Student: The target is a DUF6516 family protein from Archaea.

Target sequence: MADESDVVKEQTTYKDGMVRSITMRPTESDTYPCGWKYRLHFGDTNGNTILRYDNSHELEKGHERHTTDGVEIIDFPGMMVLHDRFLREVDEWWEQNE

Starting minibinder: QNSRRWKRIEFPYRDRDGRERTGPADVRRVGDILELRMTIHDADRDATRNVSRYFNPLRDAEGRALLARAL

The two are predicted to dock like this:
Amino acid sequence: MADESDVVKEQTTYKDGMVRSITMRPTESDTYPCGWKYRLHFGDTNGNTILRYDNSHELEKGHERHTTDGVEIIDFPGMMVLHDRFLREVDEWWEQNE
Amino acid sequence: QNSRRWKRIEFPYRDRDGRERTGPADVRRVGDILELRMTIHDADRDATRNVSRYFNPLRDAEGRALLARAL
Repeated sequence: MADESDVVKEQTTYKDGMVRSITMRPTESDTYPCGWKYRLHFGDTNGNTILRYDNSHELEKGHERHTTDGVEIIDFPGMMVLHDRFLREVDEWWEQNE
Repeated sequence: QNSRRWKRIEFPYRDRDGRERTGPADVRRVGDILELRMTIHDADRDATRNVSRYFNPLRDAEGRALLARAL
């Protein structure tokens, strides 16, 4: 028996004005073959992306990881795994930039 | 049909350390689904987490339980 929430939205605002934003939407749309439309974003105080995972153009570009160094195409590991990976990477950023 | 008002309940969440806690959440009906909102303060990063979750009581047990508690 499935016992899961369908949609998650979370926005975390840090004291210094940095933002972490999470949206994960299950979908049956053919536009999103992996079954999810997602955006996992962590930005600096000026709104620039430090880390972003998204699949807004999944059919054309697949699953994207954006950093200050550019864009990497990744293999989708599953929504919960990617969500946990994102959170871990943001925590690592804070540990290195505190 | 959407509800005209929010109901306040206590709802579980996981804090930064992974521990289960409860805090105030506001819930309303939006058509066939339930919308839940929480604001969680994270003292370690001095951060505010604004969470929205959506439940379908026709498809999941948590949604059915939430509907029975709040609405």

Tutor: Every structure here, and every verdict on whether binding rises, falls or holds steady, is computed rather than measured.

Student: The first step is A61I, at a helix position in the binder with no steady target contact. Would you expect it to loosen the binder's hold?

Tutor: No, the predicted hold is about the same. Isoleucine finds no lasting contact either, so the starting design remains the parent sequence.

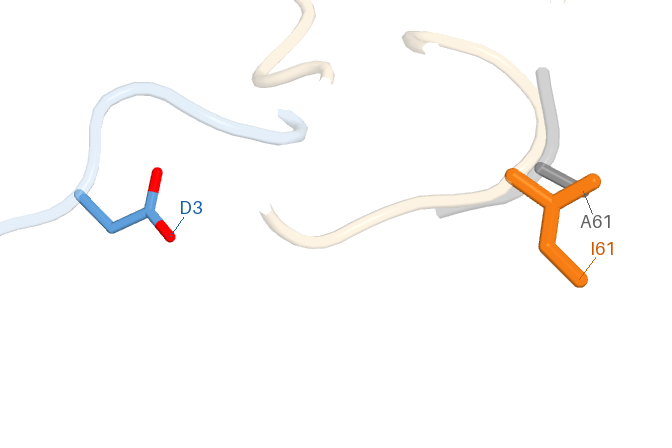
A61I is shown with target D3, with the old side chain gray, the new one orange and target residues blue. Each close-up shows one of several predicted models, with close polar atoms joined by dashes; the description keeps to bonds found in a majority of the models.

Student: Binder Y54, on the fourth strand, makes backbone hydrogen bonds with target D6 and V7 and rests against V7. Give me a call on Y54E: keep, cut, or indifferent?

Tutor: Keep; predicted binding improves. Glutamate retains the V7 contacts and forms a salt bridge with target R25, while binder R53 gains one with target D6. These charge pairs probably explain the gain. Y54E enters the parent sequence.

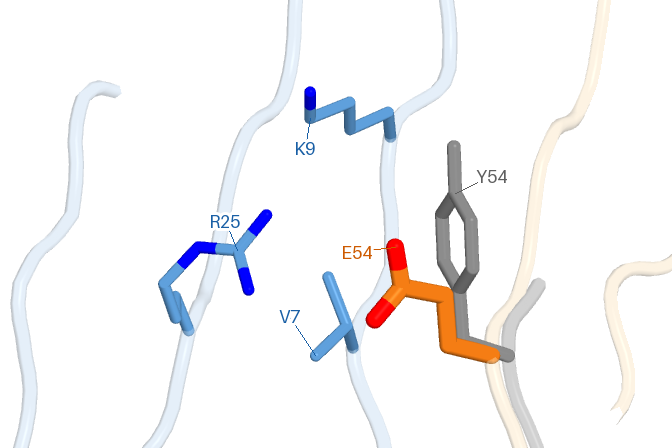
Y54E is shown with target V7, K9 and R25.

Student: How does E54D, shortening the side chain that meets target V7 and R25, alter recognition?

Tutor: Modelled recognition worsens, so E54 stays. Aspartate keeps the backbone bond but loses the V7 packing and the R25 bridge, and binder R53 loses its bridge too. Negative charge apparently needs glutamate's extra reach.

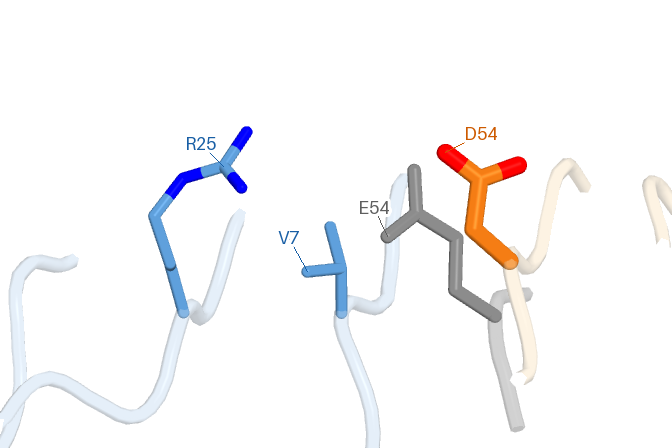
E54D is shown with target V7 and R25.

Student: E54K reverses the charge facing target R25. Would you expect a looser hold?

Tutor: Yes, it is predicted to loosen, and we keep glutamate. Lysine lies against target D6 and bonds to its backbone, giving up V7 and R25, while binder R53 again loses its bridge. Repulsion from R25 plausibly contributes.

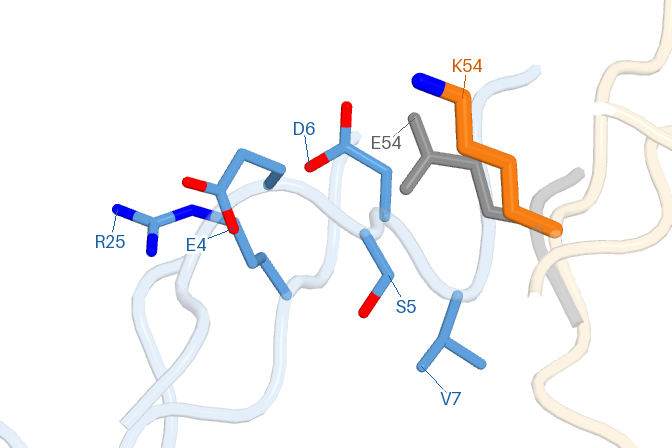
E54K is shown with target D6, V7 and R25.

Student: Binder R49 forms a salt bridge with target E10 and touches T12, but sits near the target's positive R20. Keep, cut, or indifferent on R49Q?

Tutor: Cut; computed binding worsens. Glutamine still touches T12 but offers E10 only a hydrogen bond, and binder R45 switches its bridge from target E98 to D91. Pairing with E10 seems worth the nearby like charge.

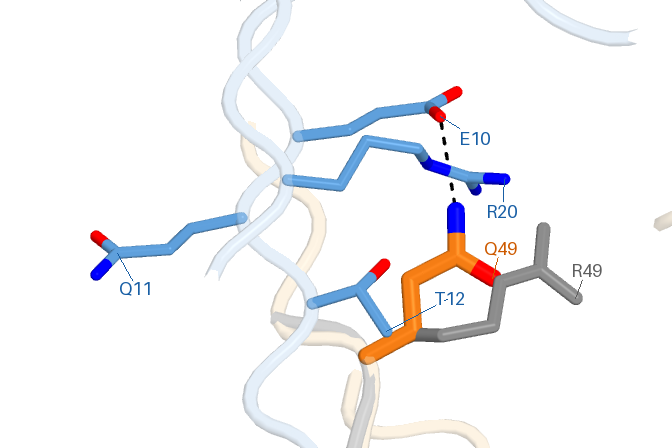
R49Q is shown with target E10, T12 and R20.

Student: Binder F55 leans against target D6. How does F55G alter recognition?

Tutor: Predicted recognition worsens sharply, so F55 stays. No reliable bound arrangement emerges. Glycine removes the side chain and makes the backbone more flexible, which may unsettle the strand that pairs with the target.

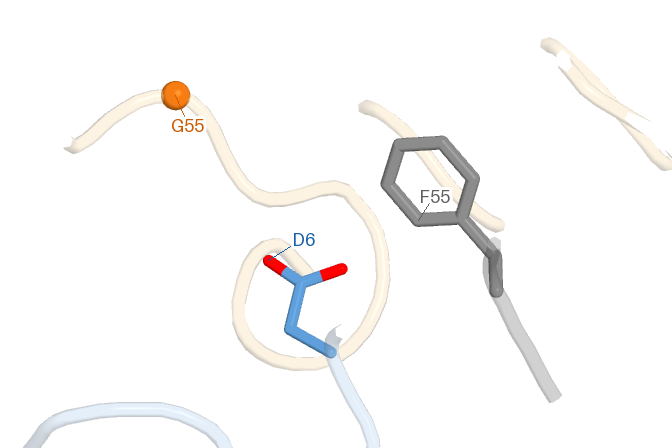
F55G, laid onto the parent's pose, is shown with target D6.

Student: This step combines D46K, R53E and R59Q. Binder D46 touches target K15 and bonds to its backbone, R53 bridges to target D6 and touches V8, and R59 has no steady partner. Would you expect the hold to loosen?

Tutor: Yes, greatly, in the prediction, and none is kept. The binder cannot be placed with confidence. Lysine near K15 and glutamate near D6 could both be repelled, but the substitutions' effects cannot be separated.

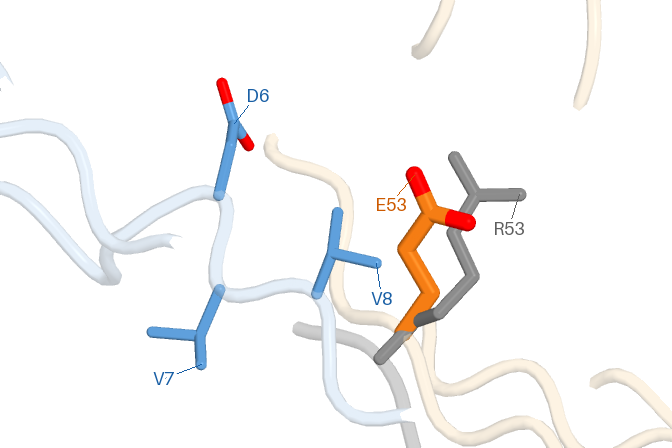
R53E is shown with target D6, V7 and V8.

Student: What is your call on E54F, N56S and D60Q together? Binder E54 meets target V7 and R25, N56 has no regular contact, and D60 hydrogen-bonds to target S5 near the acidic D3.

Tutor: Cut; predicted binding worsens. Phenylalanine keeps the V7 contacts, serine remains unengaged, and glutamine touches target E4 and S5, bonding to the S5 backbone. Binder S52 also gains contact with target K9. Losing the R25 bridge may outweigh these additions, though this step does not isolate it.

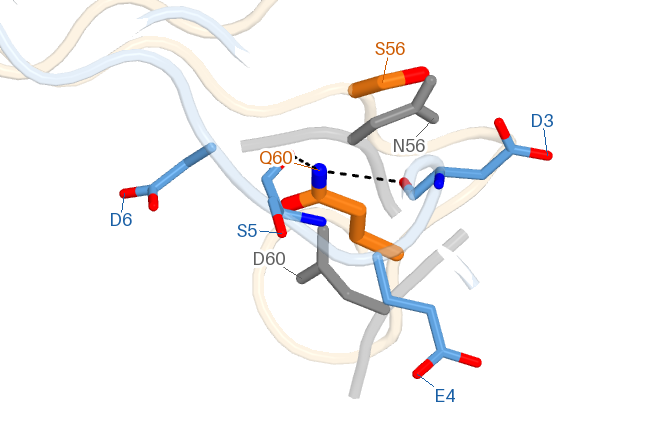
D60Q and N56S are shown with target D3, E4, S5 and D6.

Student: How do H41Y, E54L and A68R alter recognition? Of these binder positions, only E54 steadily touches the target, at V7 and R25.

Tutor: Modelled recognition is far worse, and the parent sequence stands. There is no trustworthy pose to inspect. Leucine cannot form the R25 bridge, but the other substitutions may also do harm.

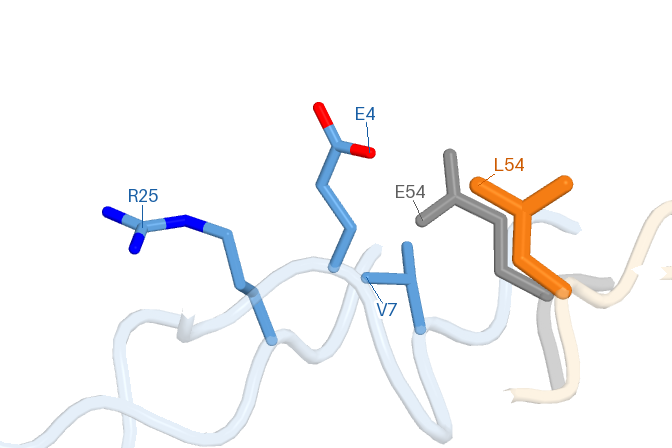
E54L is shown with target E4, V7 and R25.

Student: Binder R45 lies against target Y14 and W94 and bridges to E98, R53 meets target D6 and V8, and F55 also touches D6. Would you expect R45K, R53I and F55W to loosen the hold?

Tutor: Yes, the expected hold is much weaker, so all are dropped. The complex has no dependable arrangement. Lysine lacks arginine's flat group for lying against aromatic rings, isoleucine removes a charge, and tryptophan adds bulk. Any of these might matter.

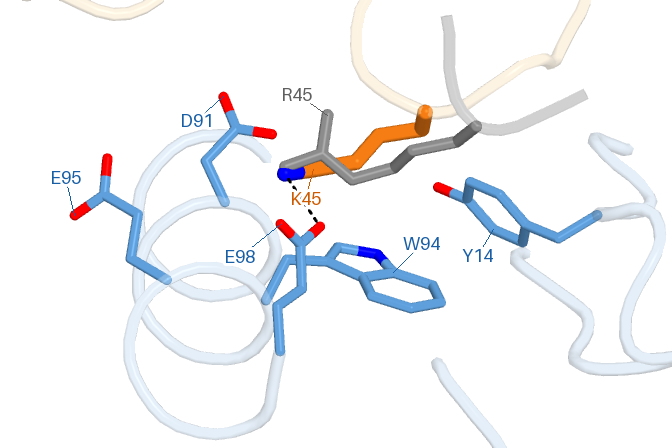
R45K is shown with target Y14, W94 and E98.

Student: Keep, cut, or indifferent on E20P, L36F and E54L? Binder E20 and L36 sit in strands without steady target contacts, while E54 engages target V7 and R25.

Tutor: Cut; computed binding falls steeply, leaving no convincing pose. Besides the loss of charge at 54, proline could disrupt a strand and phenylalanine could crowd the fold. Leucine again comes with other changes, so its share is unknown.

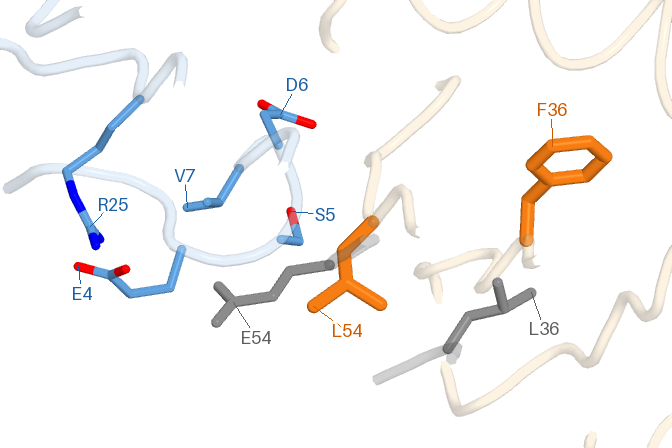
E54L and L36F are shown with target D6, V7 and R25.

Student: How does R49L alone alter recognition, replacing the arginine that meets target E10 and T12?

Tutor: Predicted recognition becomes far worse, so R49 stays. The binder's placement is uncertain, but the series suggests that E10 needs a polar partner: arginine offers a salt bridge, glutamine a hydrogen bond, and leucine neither.

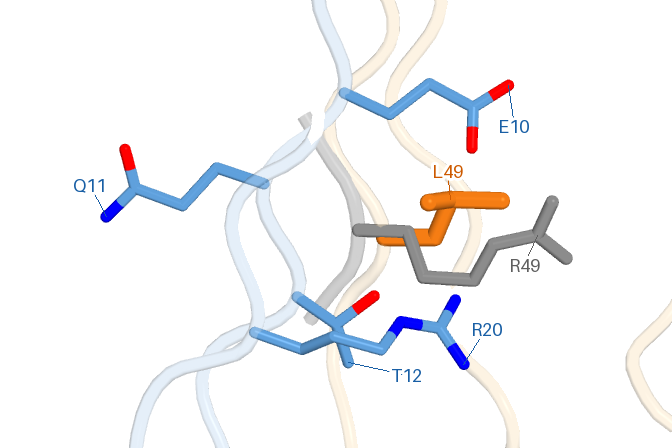
R49L is shown with target E10, T12 and R20.

Student: Binder D60, in a loop, bonds to target S5 and sits near target D3. Would you expect D60S to loosen the hold?

Tutor: No, it is predicted to tighten it, and D60S joins the parent sequence. Serine hydrogen-bonds to target D6, and binder E62 is no longer close to D3. Less negative charge beside this acidic stretch probably eases repulsion.

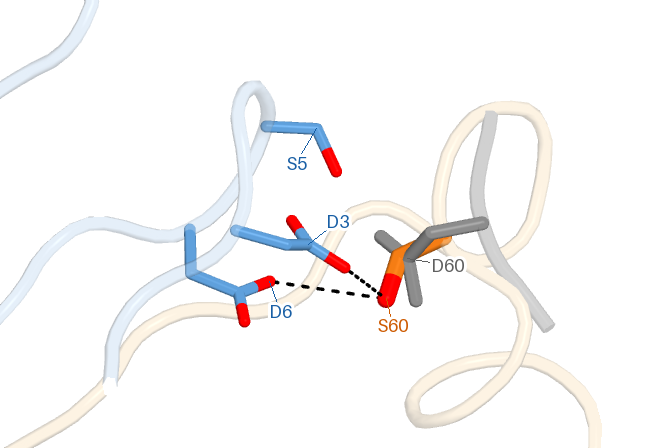
D60S is shown with target D3, S5 and D6.

Student: Give me a call on D17H, F55M and E62A. Binder D17 has no stable target contact, F55 touches target D6, and E62 puts a like charge near D6.

Tutor: Indifferent; predicted binding is flat, and the parent sequence stays. Methionine rests against D6, alanine only grazes target D3 and D6, and binder E54 loses its bridge to target R25. Gains and losses may cancel.

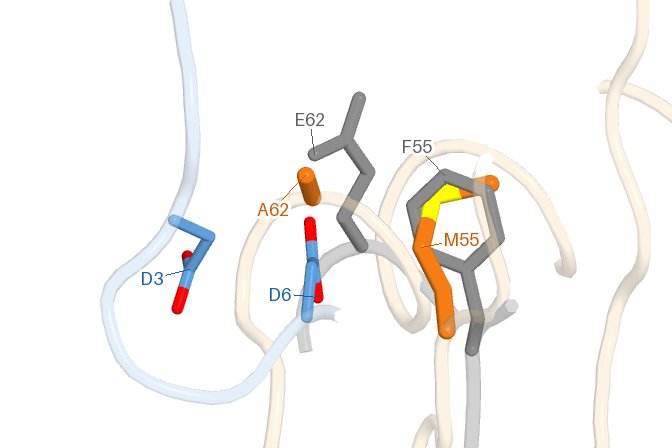
F55M and E62A are shown with target D3 and D6.

Student: How does F55M by itself, at that contact with target D6, alter recognition?

Tutor: Modelled recognition is essentially unchanged, so it is not adopted here. Methionine preserves the contact, although binder R45 loses its bridge to target E98. Set beside glycine, this suggests that 55 needs some bulk but no aromatic ring.

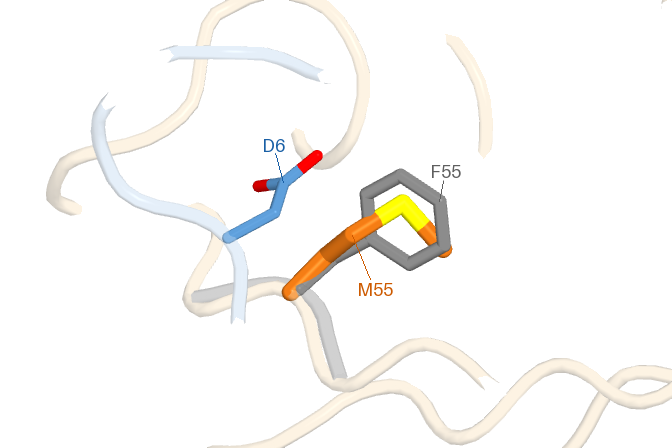
F55M is shown with target D6.

Student: Would you expect I9V, D32P and F55M together to loosen the hold? Binder I9, in the first strand, and D32, in a loop, have no steady target partners, while F55 touches target D6.

Tutor: No, the computed hold tightens, and all three enter the parent sequence. Methionine touches D6, valine and proline make no lasting target contact, and binder R59 loses a bridge to target E28. The contacts do not explain the gain. Since F55M alone is neutral, the other two or the combination may help, perhaps through the binder's fold.

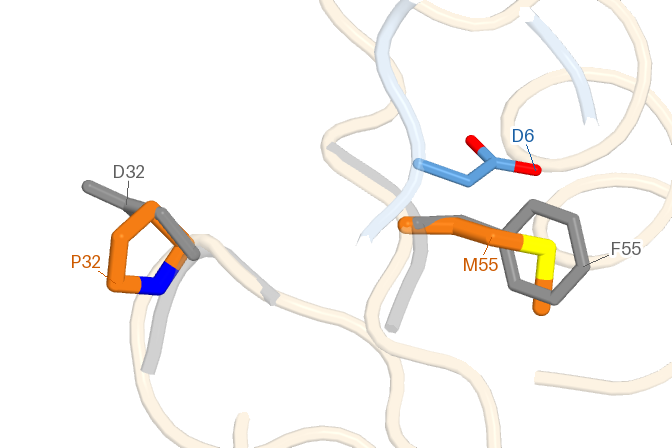
F55M and D32P are shown with target D6.

Student: Binder N50 pairs backbone to backbone with target Q11. Keep, cut, or indifferent on N50T?

Tutor: Cut; predicted binding worsens. Threonine keeps that pairing and adds a hydrogen bond to the Q11 backbone, so the contacts leave the loss unexplained.

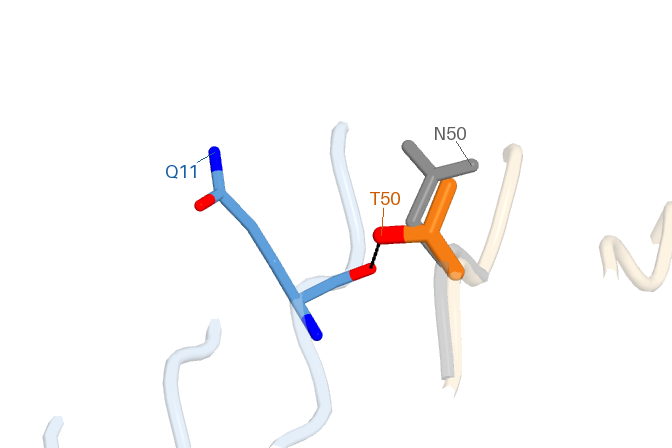
N50T is shown with target Q11.

Student: Binder D46 now meets target K15 through a backbone bond, packing and a salt bridge. How does D46I alter recognition?

Tutor: Modelled recognition worsens greatly, so D46 stays. The binder adopts a different pose, with isoleucine just brushing target D91. The aspartate's pairing with K15 probably helps anchor this end of the strand.

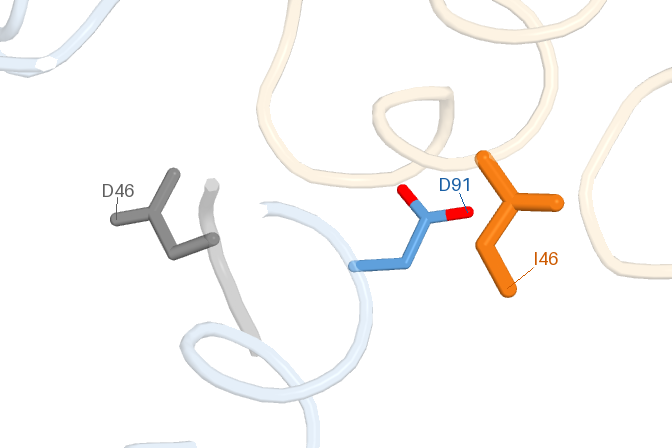
D46I is shown with target D91, with the old binder laid onto the new pose.

Student: Would you expect I33V, E54Q and S60D to loosen the hold? Binder I33 has no steady target contact, E54 meets target V7 and R25, and S60 bonds to target D6.

Tutor: Yes, the predicted hold loosens, and none is kept. Valine stays unengaged, glutamine keeps V7 but lacks the R25 bridge, and aspartate touches target D3, close to its charge and that of D6. Binder R49, M55 and R59 also lose contacts. Undoing two favorable charge changes is a likely cause, though their shares are unknown.

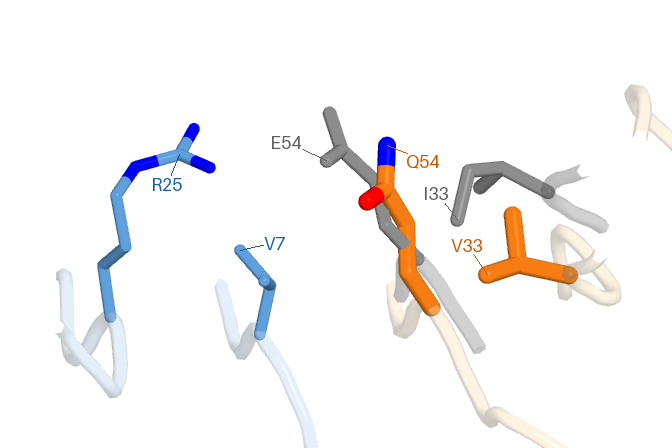
E54Q and I33V are shown with target V7 and R25.

Student: Which design comes out best overall?

Tutor: The one carrying I9V, D32P, Y54E, F55M and D60S. It is predicted to bind far better than the start, with a confidently modelled interface.

Final sequence: QNSRRWKRVEFPYRDRDGRERTGPADVRRVGPILELRMTIHDADRDATRNVSREMNPLRSAEGRALLARAL

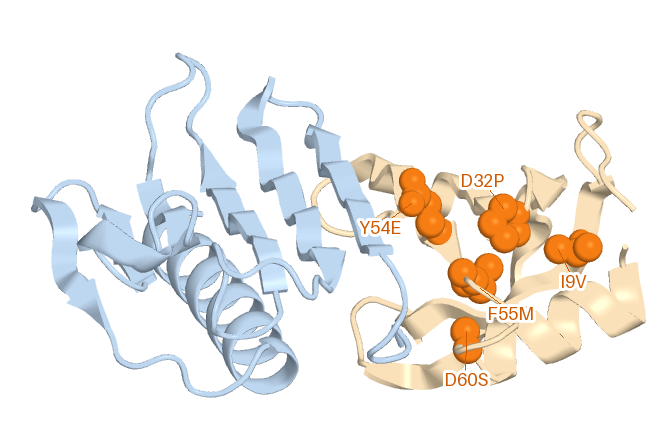
The final complex is shown with the target pale blue, the binder pale orange and side chains that differ from the start as orange spheres.

Student: What does this target want from a binder?

Tutor: The predictions favor a strand laid alongside the target's own, with binder positions 46, 48, 50, 52 and 54 bonding to the backbones of target K15, T13, Q11, K9 and V7. Complementary charges line it: aspartate at 46 for target K15, arginine at 49 for target E10, and glutamate at 54, long enough to reach target R25. Binder R45 covers target Y14 and W94 and bridges to E98, and binder R53 pairs with target D6, though neither is changed alone.

They also favor asparagine over threonine at 50, phenylalanine or methionine at 55, and a neutral serine at 60. They disfavor hydrophobic replacements at 46 and 49, a shortened or reversed charge at 54, glycine at 55, and an acid at 60 beside the target's acidic N-terminal stretch.